User: What surface does this minibinder cover on its target, a NifB/NifX family molybdenum-iron cluster-binding protein from Desulfovulcanus ferrireducens?

Target sequence: SKLVLPVSESRPYVAVATREGMLVNQHLGEARRLQIWGQKEGGYYLVEERTTPRPGCGPKRWKELSEILQDCRAVLASSIGESPRKILEENGIIPVECSGFIDAGLAAVYGAEDISVLKGRRRGLAGGCCSGGGRGGGCG

Starting binder sequence: QLSKSERRRQIRRARRLFRKARNSDDIEEILDYLEEIFEALKPVAPEEYFKEIAKEMAVELLGLDEDEVDELMKDLDPDEILELMKAMIRKQYQ

Predicted starting complex, target first:
Amino acid sequence: SKLVLPVSESRPYVAVATREGMLVNQHLGEARRLQIWGQKEGGYYLVEERTTPRPGCGPKRWKELSEILQDCRAVLASSIGESPRKILEENGIIPVECSGFIDAGLAAVYGAEDISVLKGRRRGLAGGCCSGGGRGGGCG
Amino acid sequence: QLSKSERRRQIRRARRLFRKARNSDDIEEILDYLEEIFEALKPVAPEEYFKEIAKEMAVELLGLDEDEVDELMKDLDPDEILELMKAMIRKQYQ
């Protein structure tokens, strides 16, 4: 793979909206905590959980979230509203709507040369990623 | 009521077991891992979340349609869901 120093060094992680720690299954706006995942030799690991900004602050909420997730290249959630999608993307965090297993979503993000192709909603694939989708479904 | 750390431990165990099930070519191993996954999840997942996880496993292991799985599982308890998944795996993989 190509060396992509700025992203891999500055944004090594992926944030995940999950109820129980196994599936991508929370709406971003309802998630009070996000799990931060990373990649290392041998697979994926949970780095920590981070508390999200409280609802009711309008666009400032998503700006604050972007700062909280400044070390993340993407955020996985079952749904992401238009406003947070725009704000996160403007701040370098790719919003990925997906469902299915966290490991599949992480594989899609870390395996993509251009994670911007993962934007949008996708149904999980058997054995595949939860968003980066099938080749017929628009996955890169 | 399980502690937060104990819930995490069981979820981590279930994730590892599911990875092994996906990577196995041995149908009896897959069935054994599935039983262990259900054991790990029962005490930590409310029934609603348990069915959500079971559905995603069925979609991934068997390639089934999500709506089809929902209909098959709608009136089943966890033990019945496990036996259904085992039966379907035996049929598809053999």
């Amino acid at each position: 793979s190509k060396l992509v120093l700025p992203v891999s060094e500055s944004r090594p992680y992926v944030a995940v909206a999950t109820r129980e720690g196994m599936l991508v299954n929370q709406h971003l706006g309802e998630a009070r905590r996000l799990q931060i995942w990373g990649q290392k030799e041998g697979g994926y690991y949970l780095v920590e959980e981070r508390t999200t900004p409280r609802p009711g602050c309008g666009p400032k909420r998503w700006k604050e979230l972007s700062e909280i997730l400044q070390d993340c290249r993407a955020v996985l959630a079952s749904s992401i509203g238009e406003s947070p999608r725009k704000i996160l993307e403007e701040n370098g965090i790719i919003p990925v709507e997906c469902s299915g297993f966290i490991d599949a979503g992480l594989a899609a993000v870390y395996g993509a040369e251009d994670i911007s192709v993962l934007k949008g909603r996708r149904r999980g694939l058997a054995g595949g990623c939860c968003s980066g989708g099938g080749r017929g479904g628009g996955c890169g | 009521q399980l502690s937060k750390s104990e819930r995490r431990r069981q979820i981590r165990r279930a994730r590892r077991l599911f990875r092994k099930a996906r990577n196995s070519d041995d149908i009896e191993e897959i069935l054994d891992y599935l039983e262990e996954i259900f054991e790990a999840l029962k005490p930590v997942a409310p029934e609603e979340y348990f069915k959500e996880i079971a559905k995603e496993m069925a979609v991934e292991l068997l390639g089934l349609d999500e709506d089809e799985v929902d209909e098959l599982m709608k009136d089943l308890d966890p033990d019945e869901i496990l036996e259904l998944m085992k039966a379907m795996i035996r049929k598809q993989y053999q």

Reply: It covers the target's loop from R19 to N25 and a neighboring patch around F101. Binder helices 1 and 3 supply most contacts, with salt bridges from binder R8, R15 and E52 to target E49, D103 and R19, respectively. All structures and binding effects here are computed, not measured.

User: In the first round, does E60L undermine what the starting binder does well?

Reply: Yes, it is predicted to undermine binding. Binder E60, in helix 3, only grazes target F101. Leucine might seem a natural partner for that ring, but the variant has no reliable pose, so the cause is unclear.

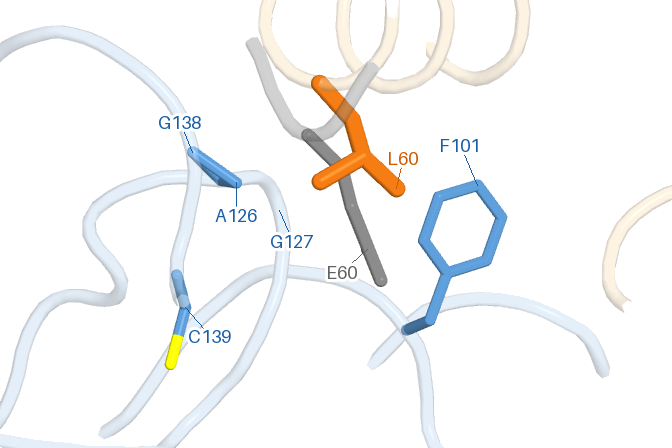
E60L is shown near target F101, A126 and G127, with the old side chain gray, the new one orange and target residues blue. Throughout, dashed lines are the polar contacts of just the one model drawn; the text counts only contacts that most of the models share.

User: Is E52Y/E60N predicted to strengthen or weaken binding?

Reply: To weaken it. Besides its salt bridge to target R19, binder E52 in helix 3 rests against target L23 and N25. Tyrosine cannot keep the charge pairing, a plausible cost, but position 60 changes too and the variant cannot be placed with confidence.

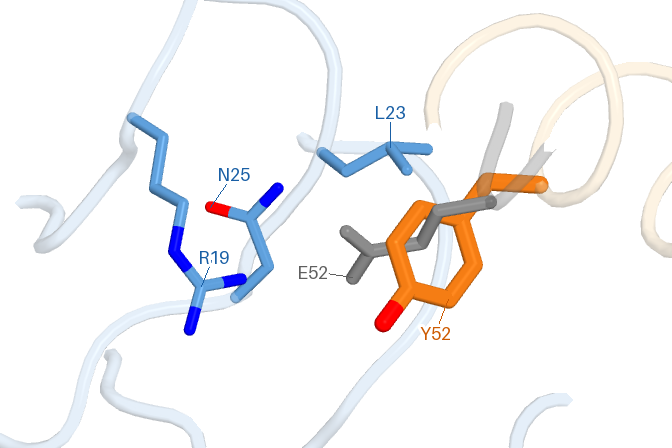
E52Y is overlaid on the earlier pose beside target R19, L23 and N25.

User: Is I53Q/E56H better, worse or the same as the parent sequence, the best so far?

Reply: Worse, by prediction. In binder helix 3, I53 lies against target E20, M22 and L23, and E56 against target L23, G100 and F101. The variant's pose is uncertain. Polar glutamine may suit this greasy patch poorly, though the round does not separate the mutations.

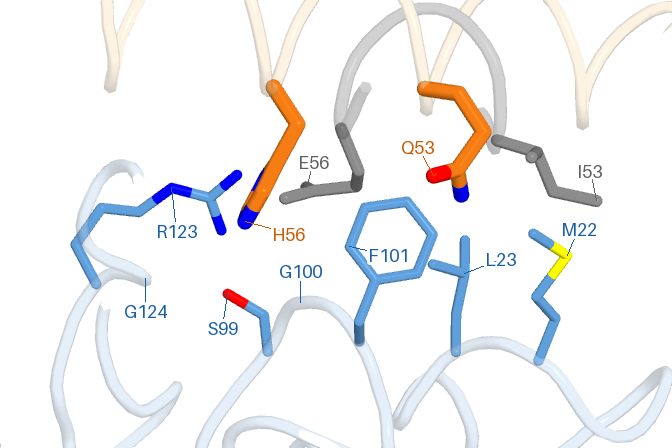
I53Q and E56H are overlaid on the earlier pose near target M22, L23, G100 and F101.

User: Does M57Q reduce affinity for the target?

Reply: Yes, predicted affinity falls, and no dependable pose emerges. Binder M57, also in helix 3, leans on target F101. Glutamine is similar in length but ends in a polar amide, which suggests that the ring prefers a nonpolar neighbor here.

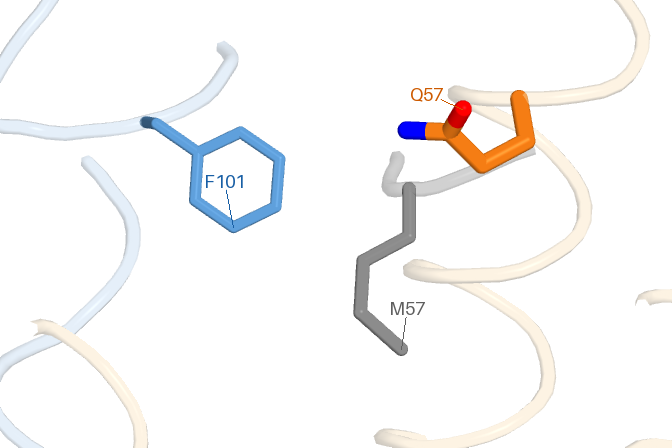
M57Q is overlaid on the earlier pose beside target F101.

User: Does L64I undermine the parent sequence?

Reply: No, it is predicted to improve binding, and it carries forward. Position 64 sits in a binder loop, where neither leucine nor isoleucine keeps steady contact with the target. The pose shifts, but direct contacts do not explain the gain.

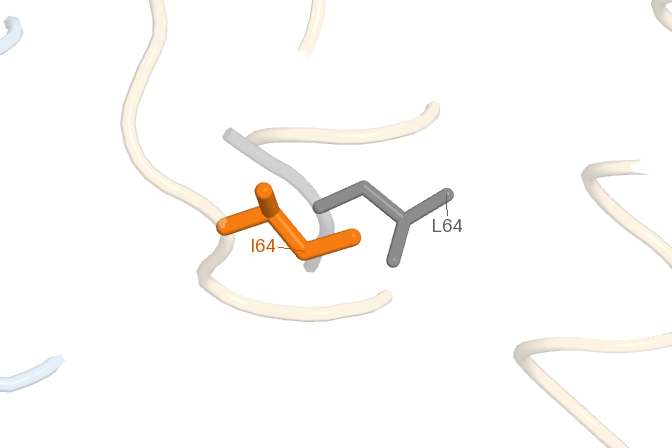
L64I is shown with no target residue close enough to draw.

User: Should I53V strengthen or weaken binding?

Reply: It is predicted to weaken it greatly. Valine is a carbon shorter than the binder isoleucine that meets target E20, M22 and L23. It may leave a gap in this parent sequence, though the variant's placement is too uncertain to tell.

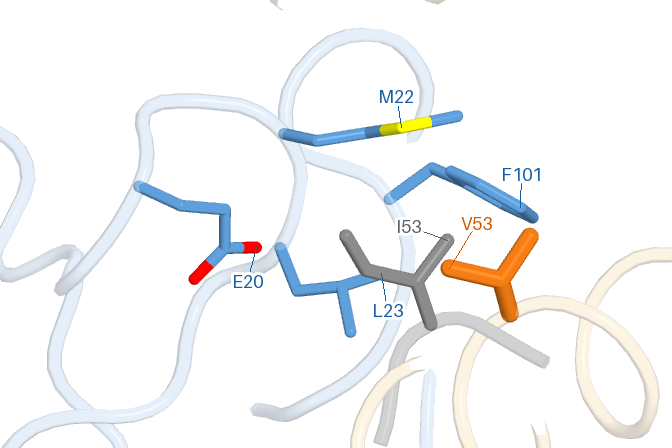
I53V is shown near target E20, M22, L23 and F101.

User: Is R8K/D65E better, worse or the same?

Reply: Far worse in the predictions, with no trustworthy pose. Binder R8, in helix 1, lies on target L46 and pairs with target E49, while binder loop residue D65 has no lasting contact. Both charges are preserved, so arginine's reach and broad guanidinium group may matter, but D65E could also be responsible.

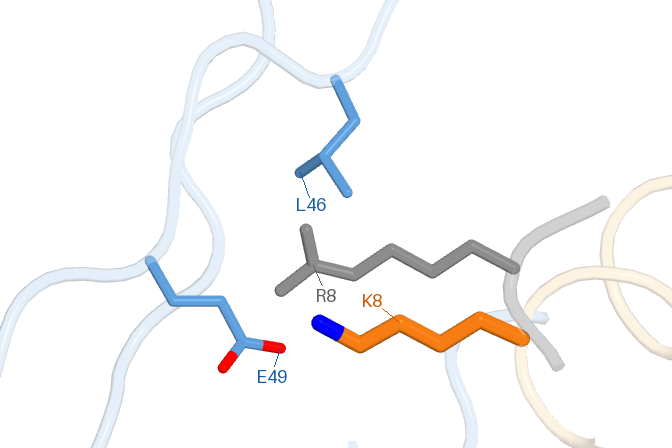
R8K is shown near target L46 and E49.

User: Does L41I/I53V lower affinity?

Reply: Yes, the modelled affinity drops. Binder L41, in helix 2, presses on target M22, whereas isoleucine, branching nearer the backbone, hardly reaches it. V53 retains target E20, M22 and L23. The pose shifts and binder I11 and A14 pick up M22, evidently without making up the loss.

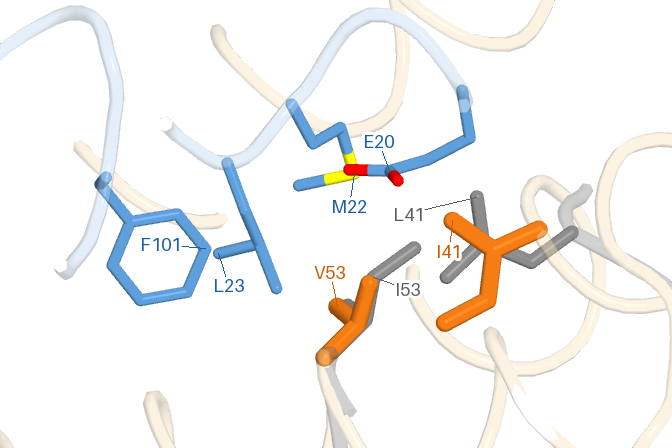
L41I and I53V are shown near target E20, M22, L23 and F101.

User: Does A45F/Y93F undercut the parent sequence?

Reply: No, it builds on the predicted binding, and both mutations are kept. Neither old residue holds a steady target contact. Now F45, in a binder loop, settles against target E20 and M22, and F93, in helix 5, meets target R135.

As the pose shifts, binder I11 trades target G21 for M22, binder I53 reaches target F101, and binder E56 forms a salt bridge with target R123. Covering methionine with an aromatic ring plausibly helps, but neither mutation is tested alone.

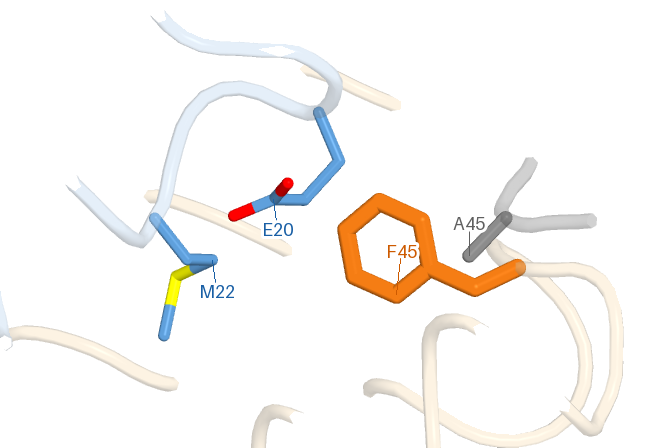
A45F is shown beside target E20 and M22.

User: Is F45H/I53M expected to strengthen or weaken binding?

Reply: To weaken it sharply, leaving no credible pose. Binder F45 covers target E20 and M22, and binder I53 touches target M22, L23 and F101. Histidine is more polar than phenylalanine, and methionine longer and more flexible than isoleucine, so either could disturb the packing around target M22.

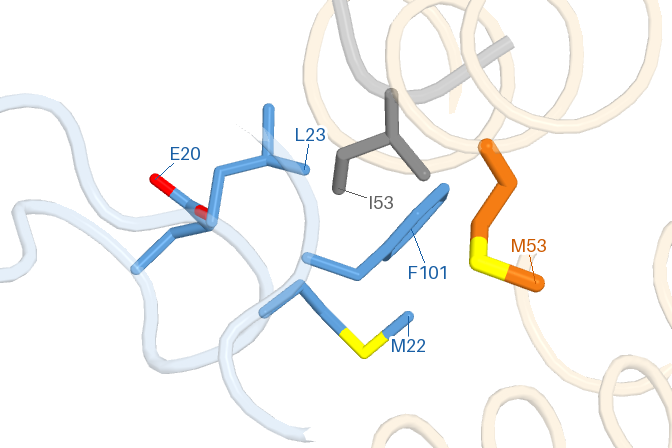
I53M is overlaid on the earlier pose near target E20, M22, L23 and F101.

User: Is F18Y/I53V better, worse or the same?

Reply: Better, as predicted, and it becomes the parent sequence. Binder Y18, in helix 1, keeps phenylalanine's contact with target F101. Binder V53 holds target M22, L23 and F101 and adds E20. The pose shifts, with binder L41 gaining target M22 and binder R15 losing it.

Valine features in earlier setbacks, so its fit probably depends on its surroundings, which now include F45 and Y18. The gain cannot be assigned to either mutation alone.

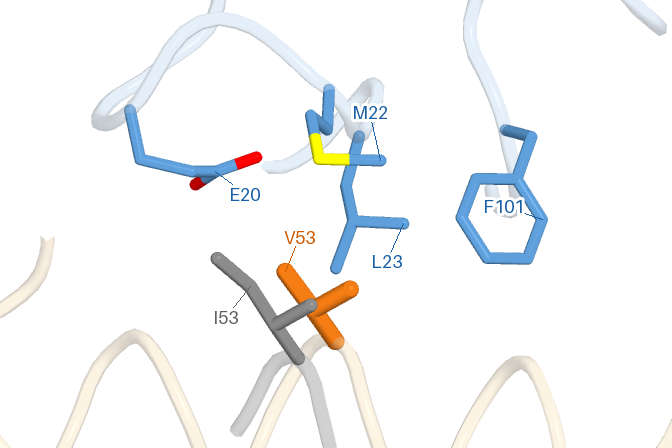
I53V is shown among target E20, M22, L23 and F101.

User: Does V53L/E66R reduce affinity?

Reply: Yes, by a large predicted margin. Binder L53 keeps target M22 and L23 but loses E20 and F101. In binder helix 4, E66 forms a salt bridge with target R123; arginine forfeits it and only brushes target S99 and G100.

Binder E60 also leaves target F101. Binder R15 regains target M22, and binder E52 escapes the like charge of target E20, but these apparently do not offset the lost packing and charge pairing.

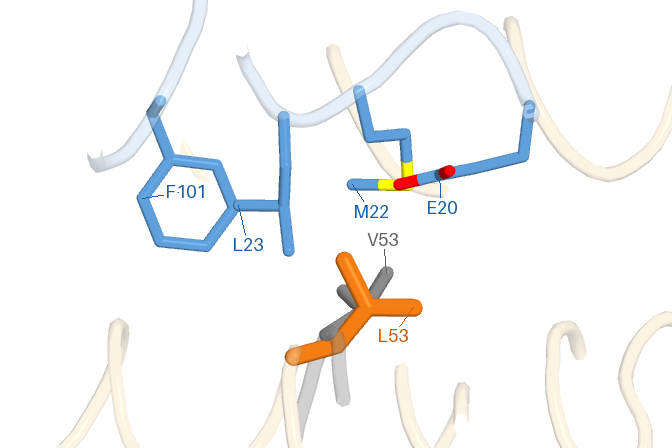
V53L is shown near target E20, M22, L23 and F101.

User: Does Y49Q undermine the parent sequence?

Reply: No, predicted binding keeps pace, though the mutation is not adopted. Binder Y49, in helix 3, rests on target R19 and E20, while glutamine retains only E20. The ring's contact with that arginine therefore seems dispensable.

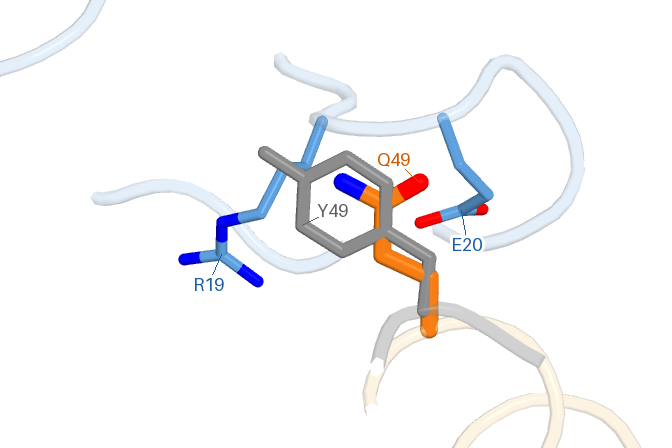
Y49Q is shown beside target R19 and E20.

User: Is E56H on its own predicted to strengthen or weaken binding?

Reply: Neither; it stays about the same, and the binder keeps E56. In a shifted pose, histidine holds target L23 and F101 but lets go of G100. A negative charge appears unnecessary here. That points toward I53Q in the earlier pair, although the parent sequence has since changed.

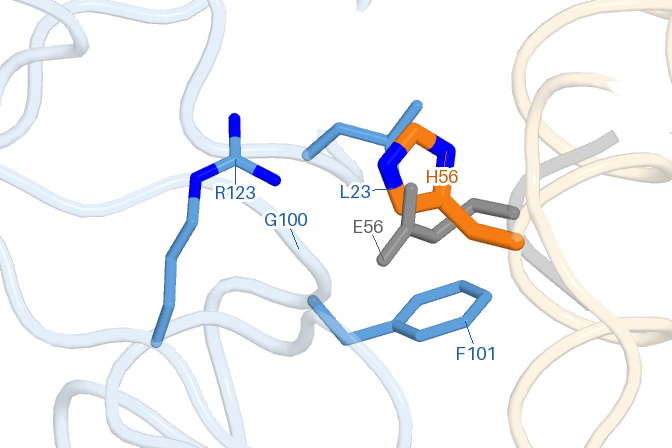
E56H is shown near target L23, G100, F101 and R123.

User: Is R19K/L62V better, worse or the same?

Reply: About the same in predicted binding, so neither is kept. The binder's own R19, in helix 1, and L62, in helix 3, have no steady target contact before or after mutation. The pose moves, but these conservative changes seem tolerated.

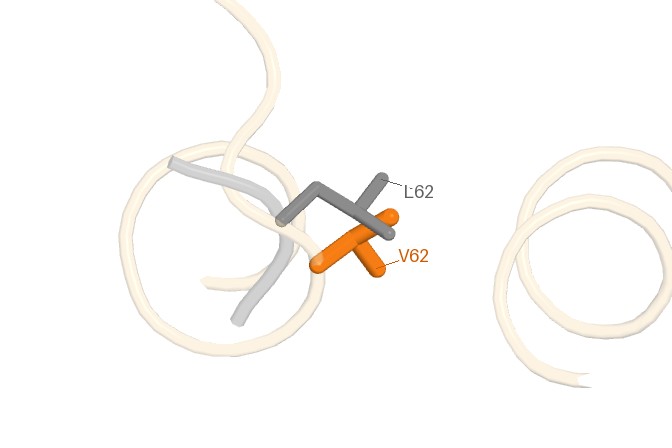
L62V from the R19K/L62V variant is shown with no target residue close enough to draw.

User: Does L62V/D65S reduce affinity?

Reply: No, computed affinity is roughly unchanged, and the parent sequence stays. Neither binder position engages the target steadily with either side chain, although the pose shifts. The loop seems able to spare the negative charge at 65.

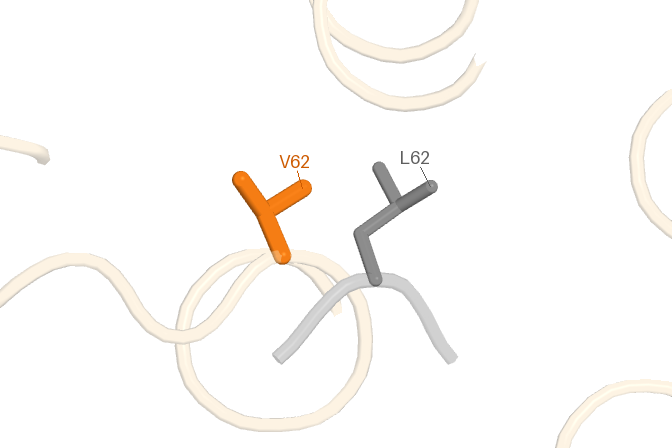
L62V from the L62V/D65S variant is shown with no target residue close enough to draw.

User: Which design is best overall?

Reply: The one carrying F18Y/A45F/I53V/L64I/Y93F. It is predicted to bind far better than the start, and its interface is modelled with confidence.

Final binder sequence: QLSKSERRRQIRRARRLYRKARNSDDIEEILDYLEEIFEALKPVFPEEYFKEVAKEMAVELLGIDEDEVDELMKDLDPDEILELMKAMIRKQFQ

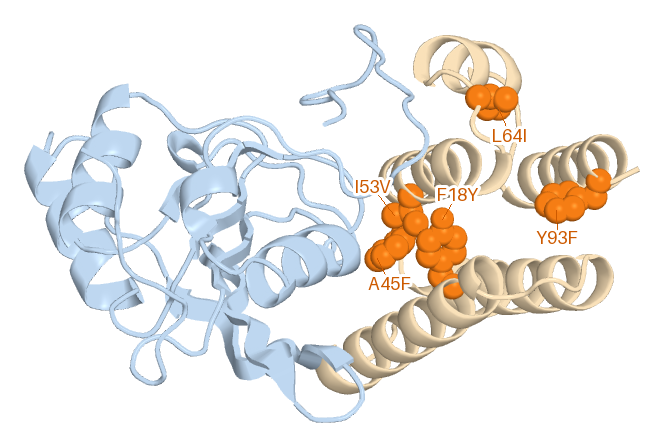
The final complex shows the target in pale blue and the binder in pale orange, with side chains that differ from the start as orange spheres.

User: What does this target want from a binder?

Reply: The predictions favor nonpolar cover for target M22, L23 and F101. Binder I11, A14, L41 and F45 surround M22, while an aromatic residue at 18 and methionine at 57 meet F101. Binder position 53 spans both patches and favors a beta-branched side chain, isoleucine or valine depending on its neighbors. Isoleucine is also preferred at 64, for reasons the contacts leave open.

Around that core, the favored design pairs binder R8 with target E49, binder R15 with target D103, binder E52 with target R19, and binder E66 with target R123. Binder R7 and R15 also hydrogen-bond to the target backbone at E20 and Y44, respectively. Binder positions 49, 56 and 62 allow some variation.

The predictions disfavor glutamine at binder position 57 and leucine at 60. With less certainty, because the mutations come in pairs, they also argue against histidine at 45, isoleucine at 41, glutamine, methionine or leucine at 53, and disturbing the salt bridges at 8, 52 and 66.